The target is a lipoprotein from Flavobacteriaceae, with the sequence: MSCDSDGGFDPNTEQRIDFEKFTLVTPLDWVRFYPQGTDGFFGGLTNNRDTLYFDYGVFSFSSIDDVSENDETISFQELIVGGYSSKIVLEKREGEISTRFSFYSDKKDGTNLNRLYCYAPKDQELIKGIFLSHRFK

The starting design is a 77-residue minibinder: QDFPDDYEKLDKLFRELQRLLTKIFDRIIDRLLAEAAAAGGGGDAAADAAREVLEIQRRKQNLMYWIRRYLEYRARQ

The site combines aromatic and charged surfaces. The target's strands present Phe33, Phe42, Tyr53, Tyr117 and Tyr119 along with Asp55, Arg100 and Arg115, while its loops supply Arg93 and the stretch from Val58 to Ser63. The binder lays two helices across them. Every structure and outcome described here comes from computation rather than experiment. Each trial makes several replacements in the best design so far, called the reference, and is compared with it.

Trial 1 makes A50G and Y65M in helix 2, and the variant underperforms in silico. Ala50 rests against target Phe33 and Tyr53, whereas glycine only grazes Tyr53. Methionine keeps the contact of Tyr65 with target Phe59. Lost packing and glycine's low helix propensity are plausible causes.

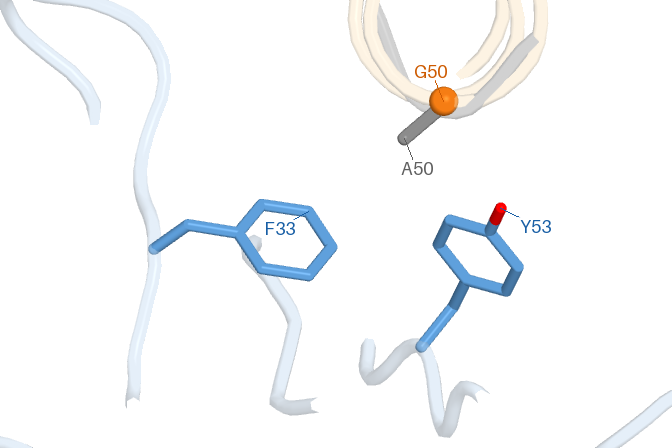
A50G beside target Phe33 and Tyr53, with the old side chain gray, the new one orange and target residues blue. Dashes in these pictures mark polar contacts in a single prediction; a bond that most other predictions lack is treated as absent in the text.

Trial 2 combines D26Y, R27M and L54Q, and predicted affinity falls sharply. In the reference, Asp26 pairs with target Arg100 and Arg115, Leu54 lies on target Phe33, Gly43 and Tyr53, and Arg27 has no consistent partner. The variant cannot be placed reliably, perhaps because it gives up both charge pairing and nonpolar packing.

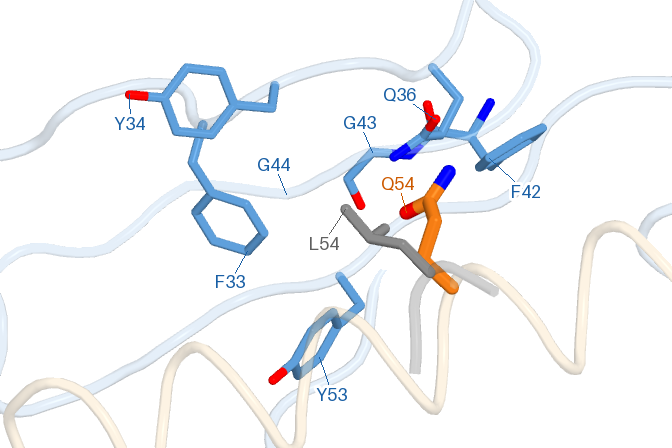
L54Q, overlaid on the reference pose, near target Phe33, Phe42 and Tyr53.

Trial 3, Q18Y with D30K, is strongly disfavored by the calculation. Gln18 hydrogen-bonds to the target backbone at Val58 and Phe61, and Asp30 engages target Arg93 and Tyr119. No dependable binding mode emerges for the variant, but in the old arrangement lysine would bring a positive charge toward that arginine.

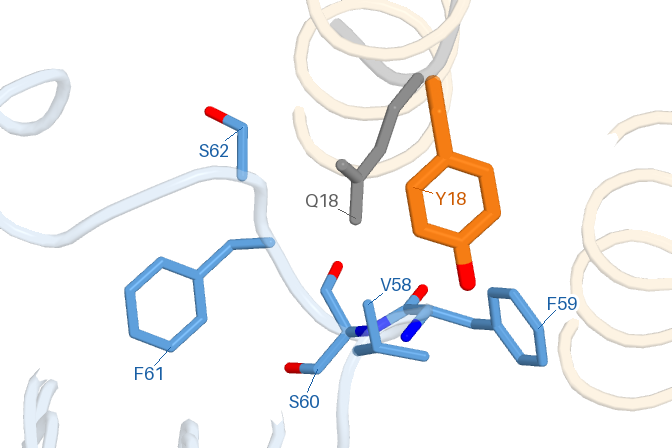
Q18Y, overlaid on the reference pose, beside target residues Val58 to Ser62.

Trial 4 introduces Q18K, L33H and A50R, and predicted affinity rises. Lys18 preserves glutamine's hydrogen bonds to the target backbone. His33 retains target Tyr119 and adds Tyr53, while Arg50 retains target Phe33 and Tyr53 and adds Thr51. The gain may come from extending coverage while keeping existing polar bonds. This variant becomes the reference.

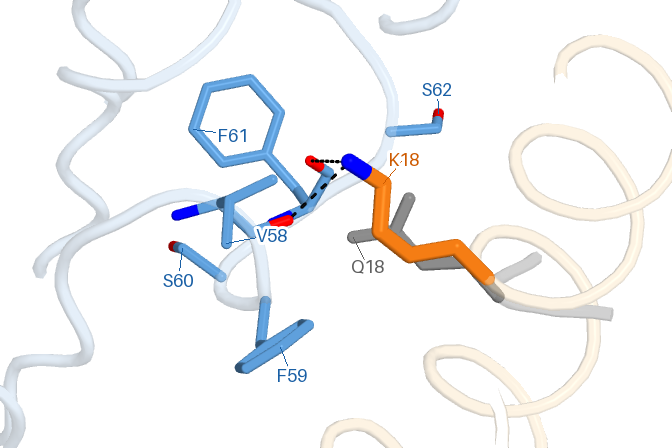
Q18K beside target Val58, Phe61 and Ser62.

With D26E, Y65W and R68Q, trial 5 is expected to yield a weaker binder. Glu26 keeps aspartate's salt bridges and also reaches target Arg93, and Gln68 adds target Val58. However, Trp65 only brushes target Phe59, where tyrosine packed, and binder Phe14 loses that ring. Extra ion pairing evidently does not guarantee improvement.

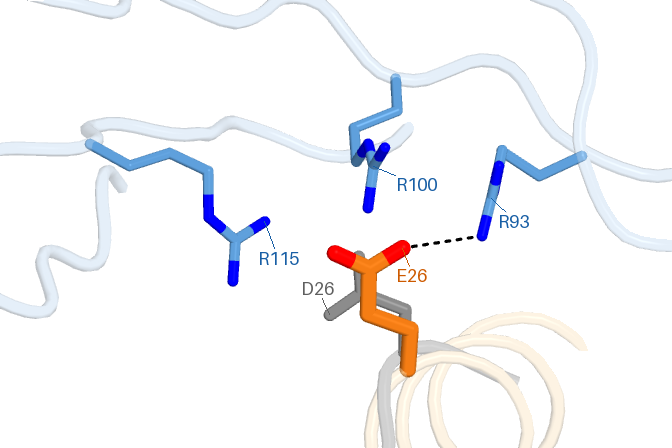
D26E among target Arg93, Arg100 and Arg115.

Trial 6 makes T22Q, D30N and K60N, and underperforms by a wide margin in silico. Binder position 22 remains in light contact. Asn30 bonds to target Glu96 in place of aspartate's links to Arg93 and Tyr119, though it still leans on the tyrosine. Asn60 loses lysine's salt bridge to target Asp55 and hydrogen bond to the Ser60 backbone. Neutralizing paired charges on both helices is the likely cost.

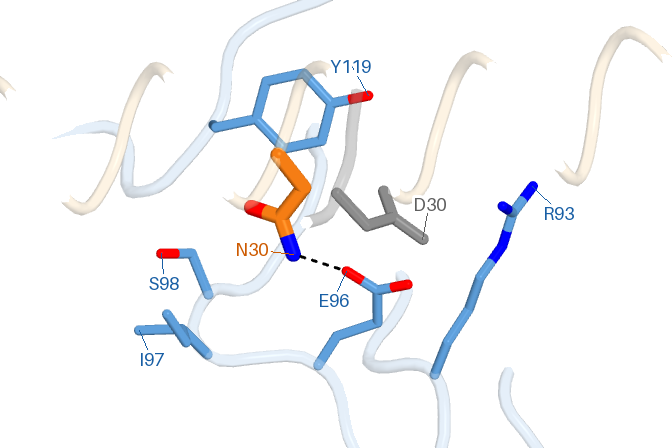
D30N with target Arg93, Glu96, Ser98 and Tyr119.

In trial 7, R50T and K60N bring a large fall in predicted affinity. Of arginine's target partners, Thr50 keeps only Phe33. Asn60 settles against target Phe42, again without lysine's polar bonds, and binder Gln57 loses its hydrogen bond to target Asp55. Both new side chains may be too short.

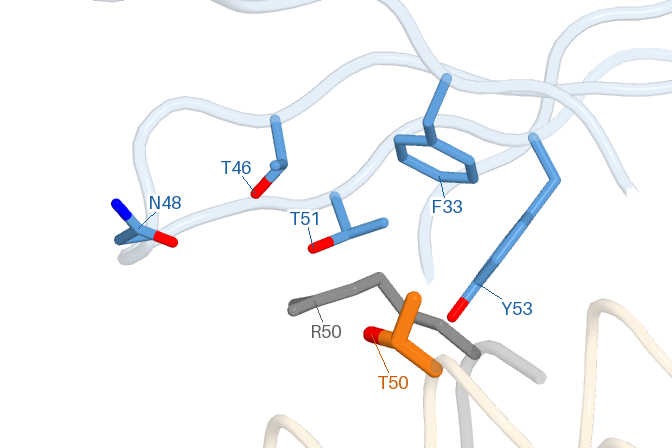
R50T facing target Phe33, Thr51 and Tyr53.

Trial 8 pairs K18R with Q57F and is disfavored by the calculation. Arg18 keeps the bond to the target backbone at Val58 but not at Phe61. Phe57 sits among target Phe42, Tyr53, Asp55 and Tyr117, yet cannot reproduce glutamine's hydrogen bonds to the last two. This aromatic patch appears to want a polar partner.

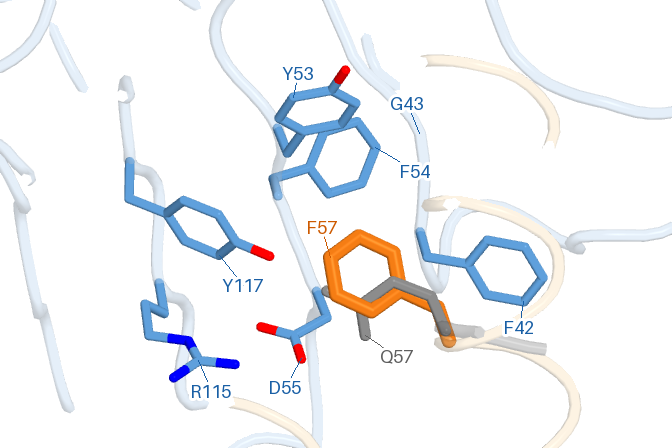
Q57F among target Phe42, Tyr53, Asp55 and Tyr117.

Trial 9, M64L with Y65R, outperforms the reference in silico. Both positions lie against target Phe59 before and after, and binder Gln61 now joins them. Leucine may fit the ring more snugly, and arginine can interact favorably with an aromatic face, but the contacts do not separate their contributions. Both replacements are carried forward.

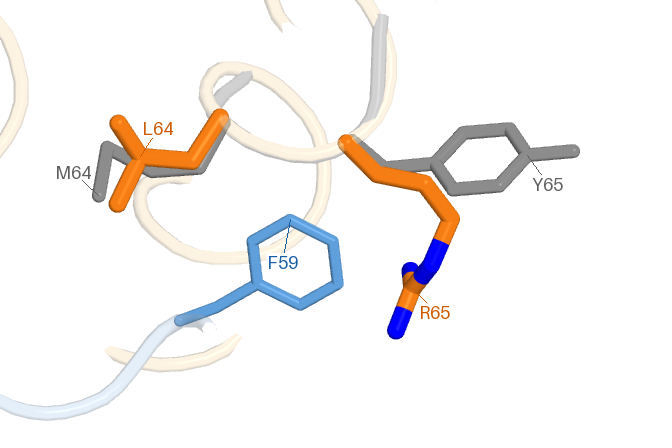
Y65R and M64L around target Phe59.

Trial 10 makes D30F, H33G and Q57R, giving what is expected to be a much weaker binder. Phe30 spreads over target Arg93, Tyr119 and their neighbors without aspartate's polar bonds. Gly33 nearly abandons the target tyrosines that histidine covered. Arg57 forms a salt bridge with target Asp55 but loses the hydrogen bond to Tyr117. The new contacts apparently cannot repay these losses.

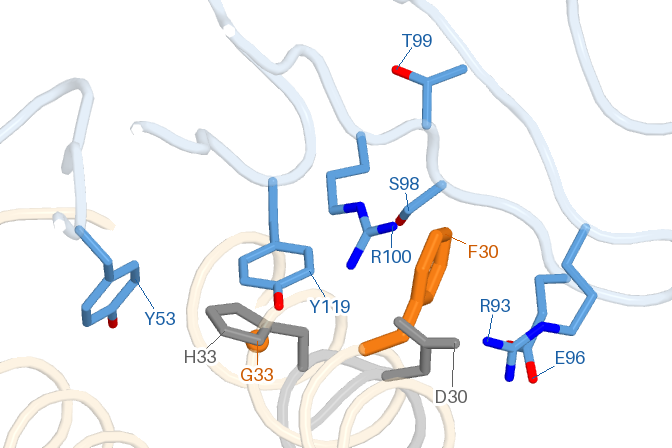
D30F and H33G with target Tyr53, Arg93 and Tyr119.

Trial 11 introduces R58G, Q61R and R68Y, and predicted affinity is essentially unchanged. Gly58 gives up most contact with target Phe42. Arg61 trades glutamine's bond to the target's Phe41 backbone for one to the Tyr56 backbone and a salt bridge with Asp55. Tyr68, like arginine, only skims target Phe59. Gains and losses may cancel, and the reference stands.

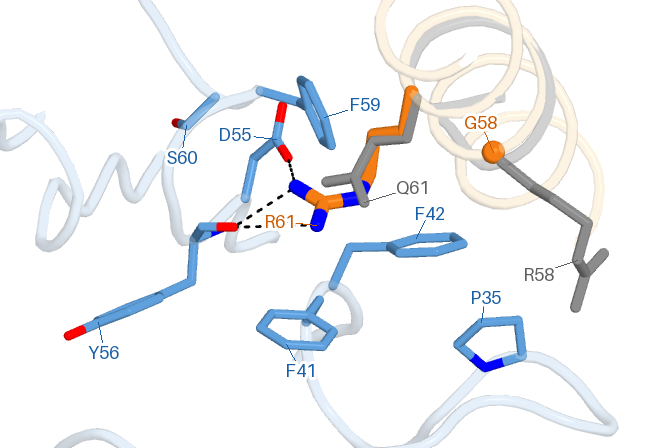
Q61R and R58G with target Phe41, Phe42, Asp55 and Tyr56.

Trial 12, A34L with L54G, is heavily disfavored by the calculation. Ala34 is marginal to the interface, and leucine finds no lasting partner there. Leu54, by contrast, nestles among target Phe33, Pro35, Phe42 and Gly43, where glycine retains only a faint contact with Pro35. Vacating this hydrophobic patch is the likelier cause.

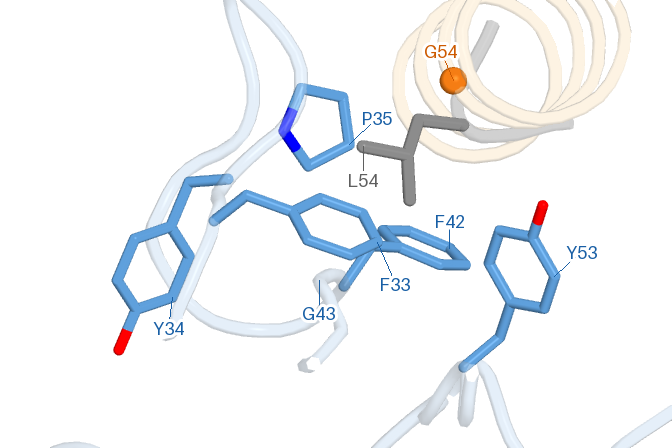
L54G beside target Phe33, Pro35, Phe42 and Gly43.

With R19E and L64A in trial 13, predicted affinity falls steeply. Glu19 hydrogen-bonds to target Ser62, which arginine only approached, but binder Arg15 loses its salt bridge to target Asp66. Ala64 still meets target Phe59, while binder Phe14 no longer does. Thinner cover for that ring and a new acid near target Asp66 could both contribute.

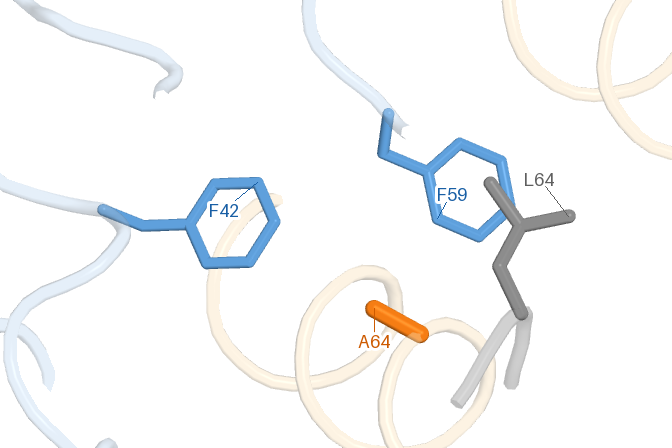
L64A near target Phe42 and Phe59, with the old binder overlaid on the new pose.

Trial 14 combines K18T and D30Y, and underperforms in silico. Thr18 touches target Phe59 and Phe61 but lacks lysine's hydrogen bonds to the loop backbone. Tyr30 bonds to the backbone of target Ile97, forfeiting the Arg93 salt bridge and Tyr119 hydrogen bond. The original polar pairings seem the better match.

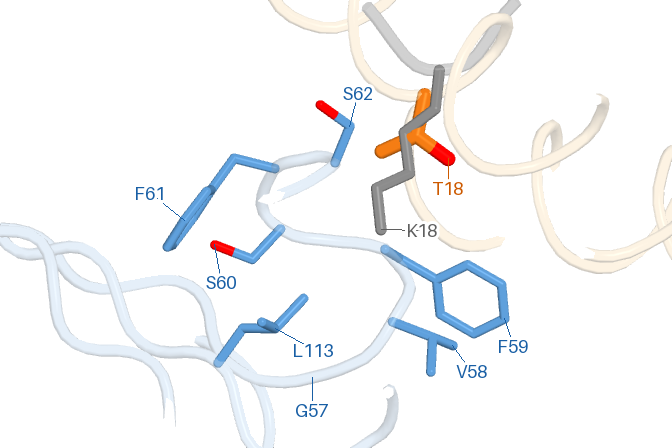
K18T beside target Val58, Phe59 and Phe61.

Trial 15 makes R19L, D26L and K60G, and the result is expected to be a far weaker binder. Arg19 is peripheral, but Asp26 pairs with target Arg100 and Arg115, and Lys60 bonds to the target's Ser60 backbone. Leucine and glycine cannot supply these side-chain interactions, although the variant's placement is too uncertain to confirm that explanation.

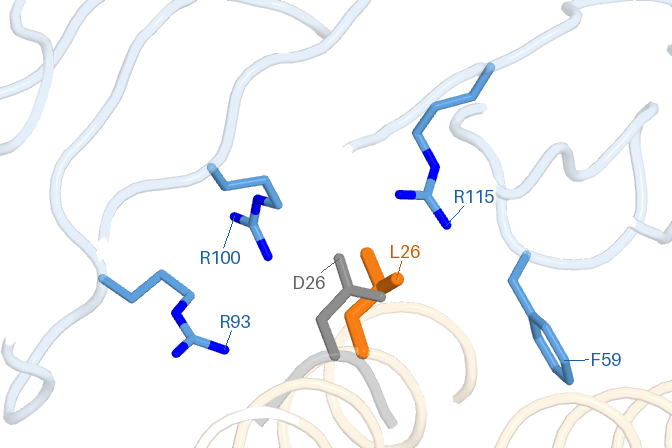
D26L with target Arg93, Arg100 and Arg115.

Trial 16, comprising A49L, R58G and Q61R, is favored by the calculation and becomes the reference. Leu49, like alanine, only grazes target Tyr53, though binder Leu54 now lies against that ring. Gly58 largely releases target Phe42, and Arg61 rests on target Phe41, Phe42 and Phe59 without glutamine's backbone bond. Trial 11 shares R58G and Q61R, so adding Leu49 or keeping Arg68 may make the difference; the contacts offer no clear explanation.

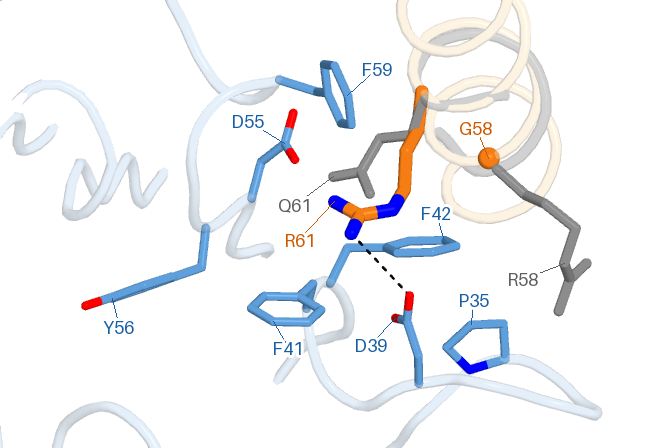
Q61R and R58G with target Phe41, Phe42 and Phe59.

In trial 17, F14Y and D30Y lower predicted affinity greatly. Tyr14 has only a glancing contact with target Phe59, where phenylalanine packed. Tyr30 again lacks aspartate's polar bonds, and binder Lys60 loses its bond to the target's Ser60 backbone. The result adds to the evidence that bulk at binder position 30 is a poor substitute for charge.

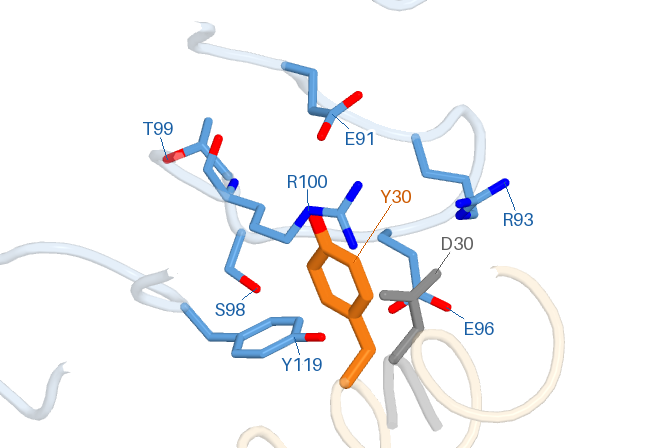
D30Y among target Arg93, Glu96, Arg100 and Tyr119.

Trial 18 introduces P4A, D6S and T22V, and underperforms severely in silico. Binder positions 4 and 6 have no regular target partner before or after, and Val22 loses threonine's light contacts. Elsewhere, binder Phe14, Arg15 and Lys18 lose interactions, suggesting that helix 1 shifts. The local contacts do not explain so large an effect.

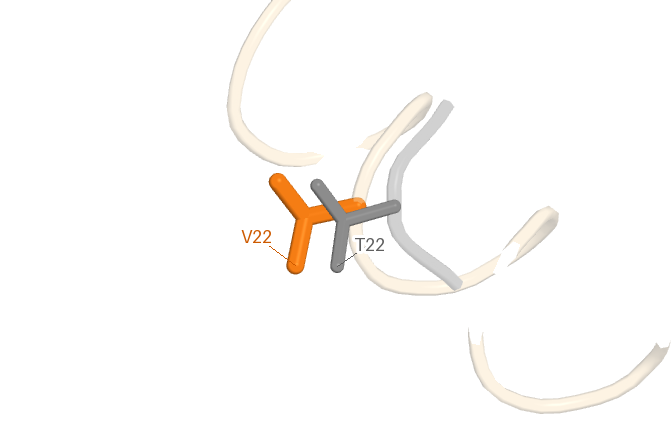
T22V, with the old binder overlaid on the new pose and no target residue near enough to draw.

Trial 19 makes F14V, T22E and R50V, and is disfavored by the calculation. Val14 no longer reaches target Phe59, and Val50 keeps target Phe33 and Tyr53 but loses Thr51. Glu22 gains a hydrogen bond to target Ser62, apparently too little to offset the reduced packing.

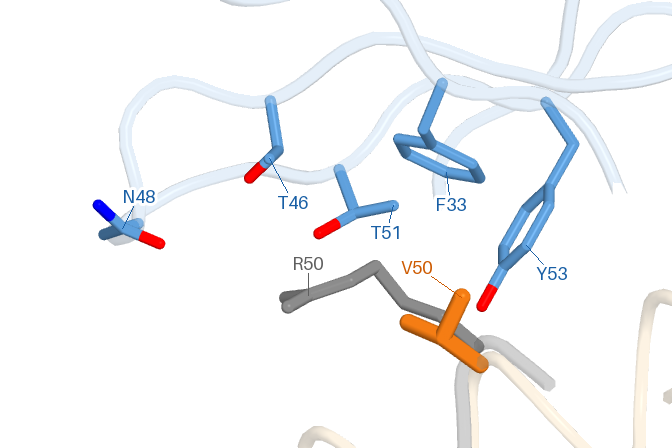
R50V facing target Phe33, Thr51 and Tyr53.

The best design overall is that of trial 16, which carries Q18K, L33H, A49L, A50R, R58G, Q61R, M64L and Y65R. It far outperforms the starting design in silico, and its interface is modelled with confidence.

Its sequence is: QDFPDDYEKLDKLFRELKRLLTKIFDRIIDRLHAEAAAAGGGGDAAADLRREVLEIQGRKRNLLRWIRRYLEYRARQ

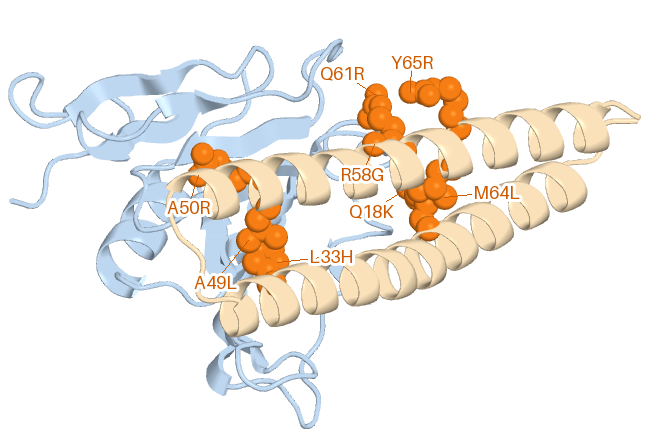
The final complex, with the target pale blue, the binder pale orange and side chains that differ from the start as orange spheres.

Against this target, the predictions favor well-matched polar groups set beside packing on aromatic rings, although no replacement is tested alone. On binder helix 1, they favor Asp26 opposite target Arg100 and Arg115, and Asp30 opposite target Arg93 and Tyr119, with binder His33 also covering that tyrosine. Binder position 18 suits a long hydrogen-bond donor, such as lysine, that reaches the loop backbone. On helix 2, Gln57 and Lys60 provide polar partners for target Tyr117, Asp55 and Ser60.

For packing, the predictions favor binder Leu54 on the patch around target Phe33 and Phe42, flanked by long side chains such as arginine at binder positions 50 and 61. Target Phe59 is best surrounded by binder Phe14, Leu64 and Arg65. The changes they discourage are removing the charges at binder positions 26, 30 and 60, shrinking the side chains at 14, 50, 54 and 64, and exchanging hydrogen bonds for aromatic bulk at 18, 30 or 57.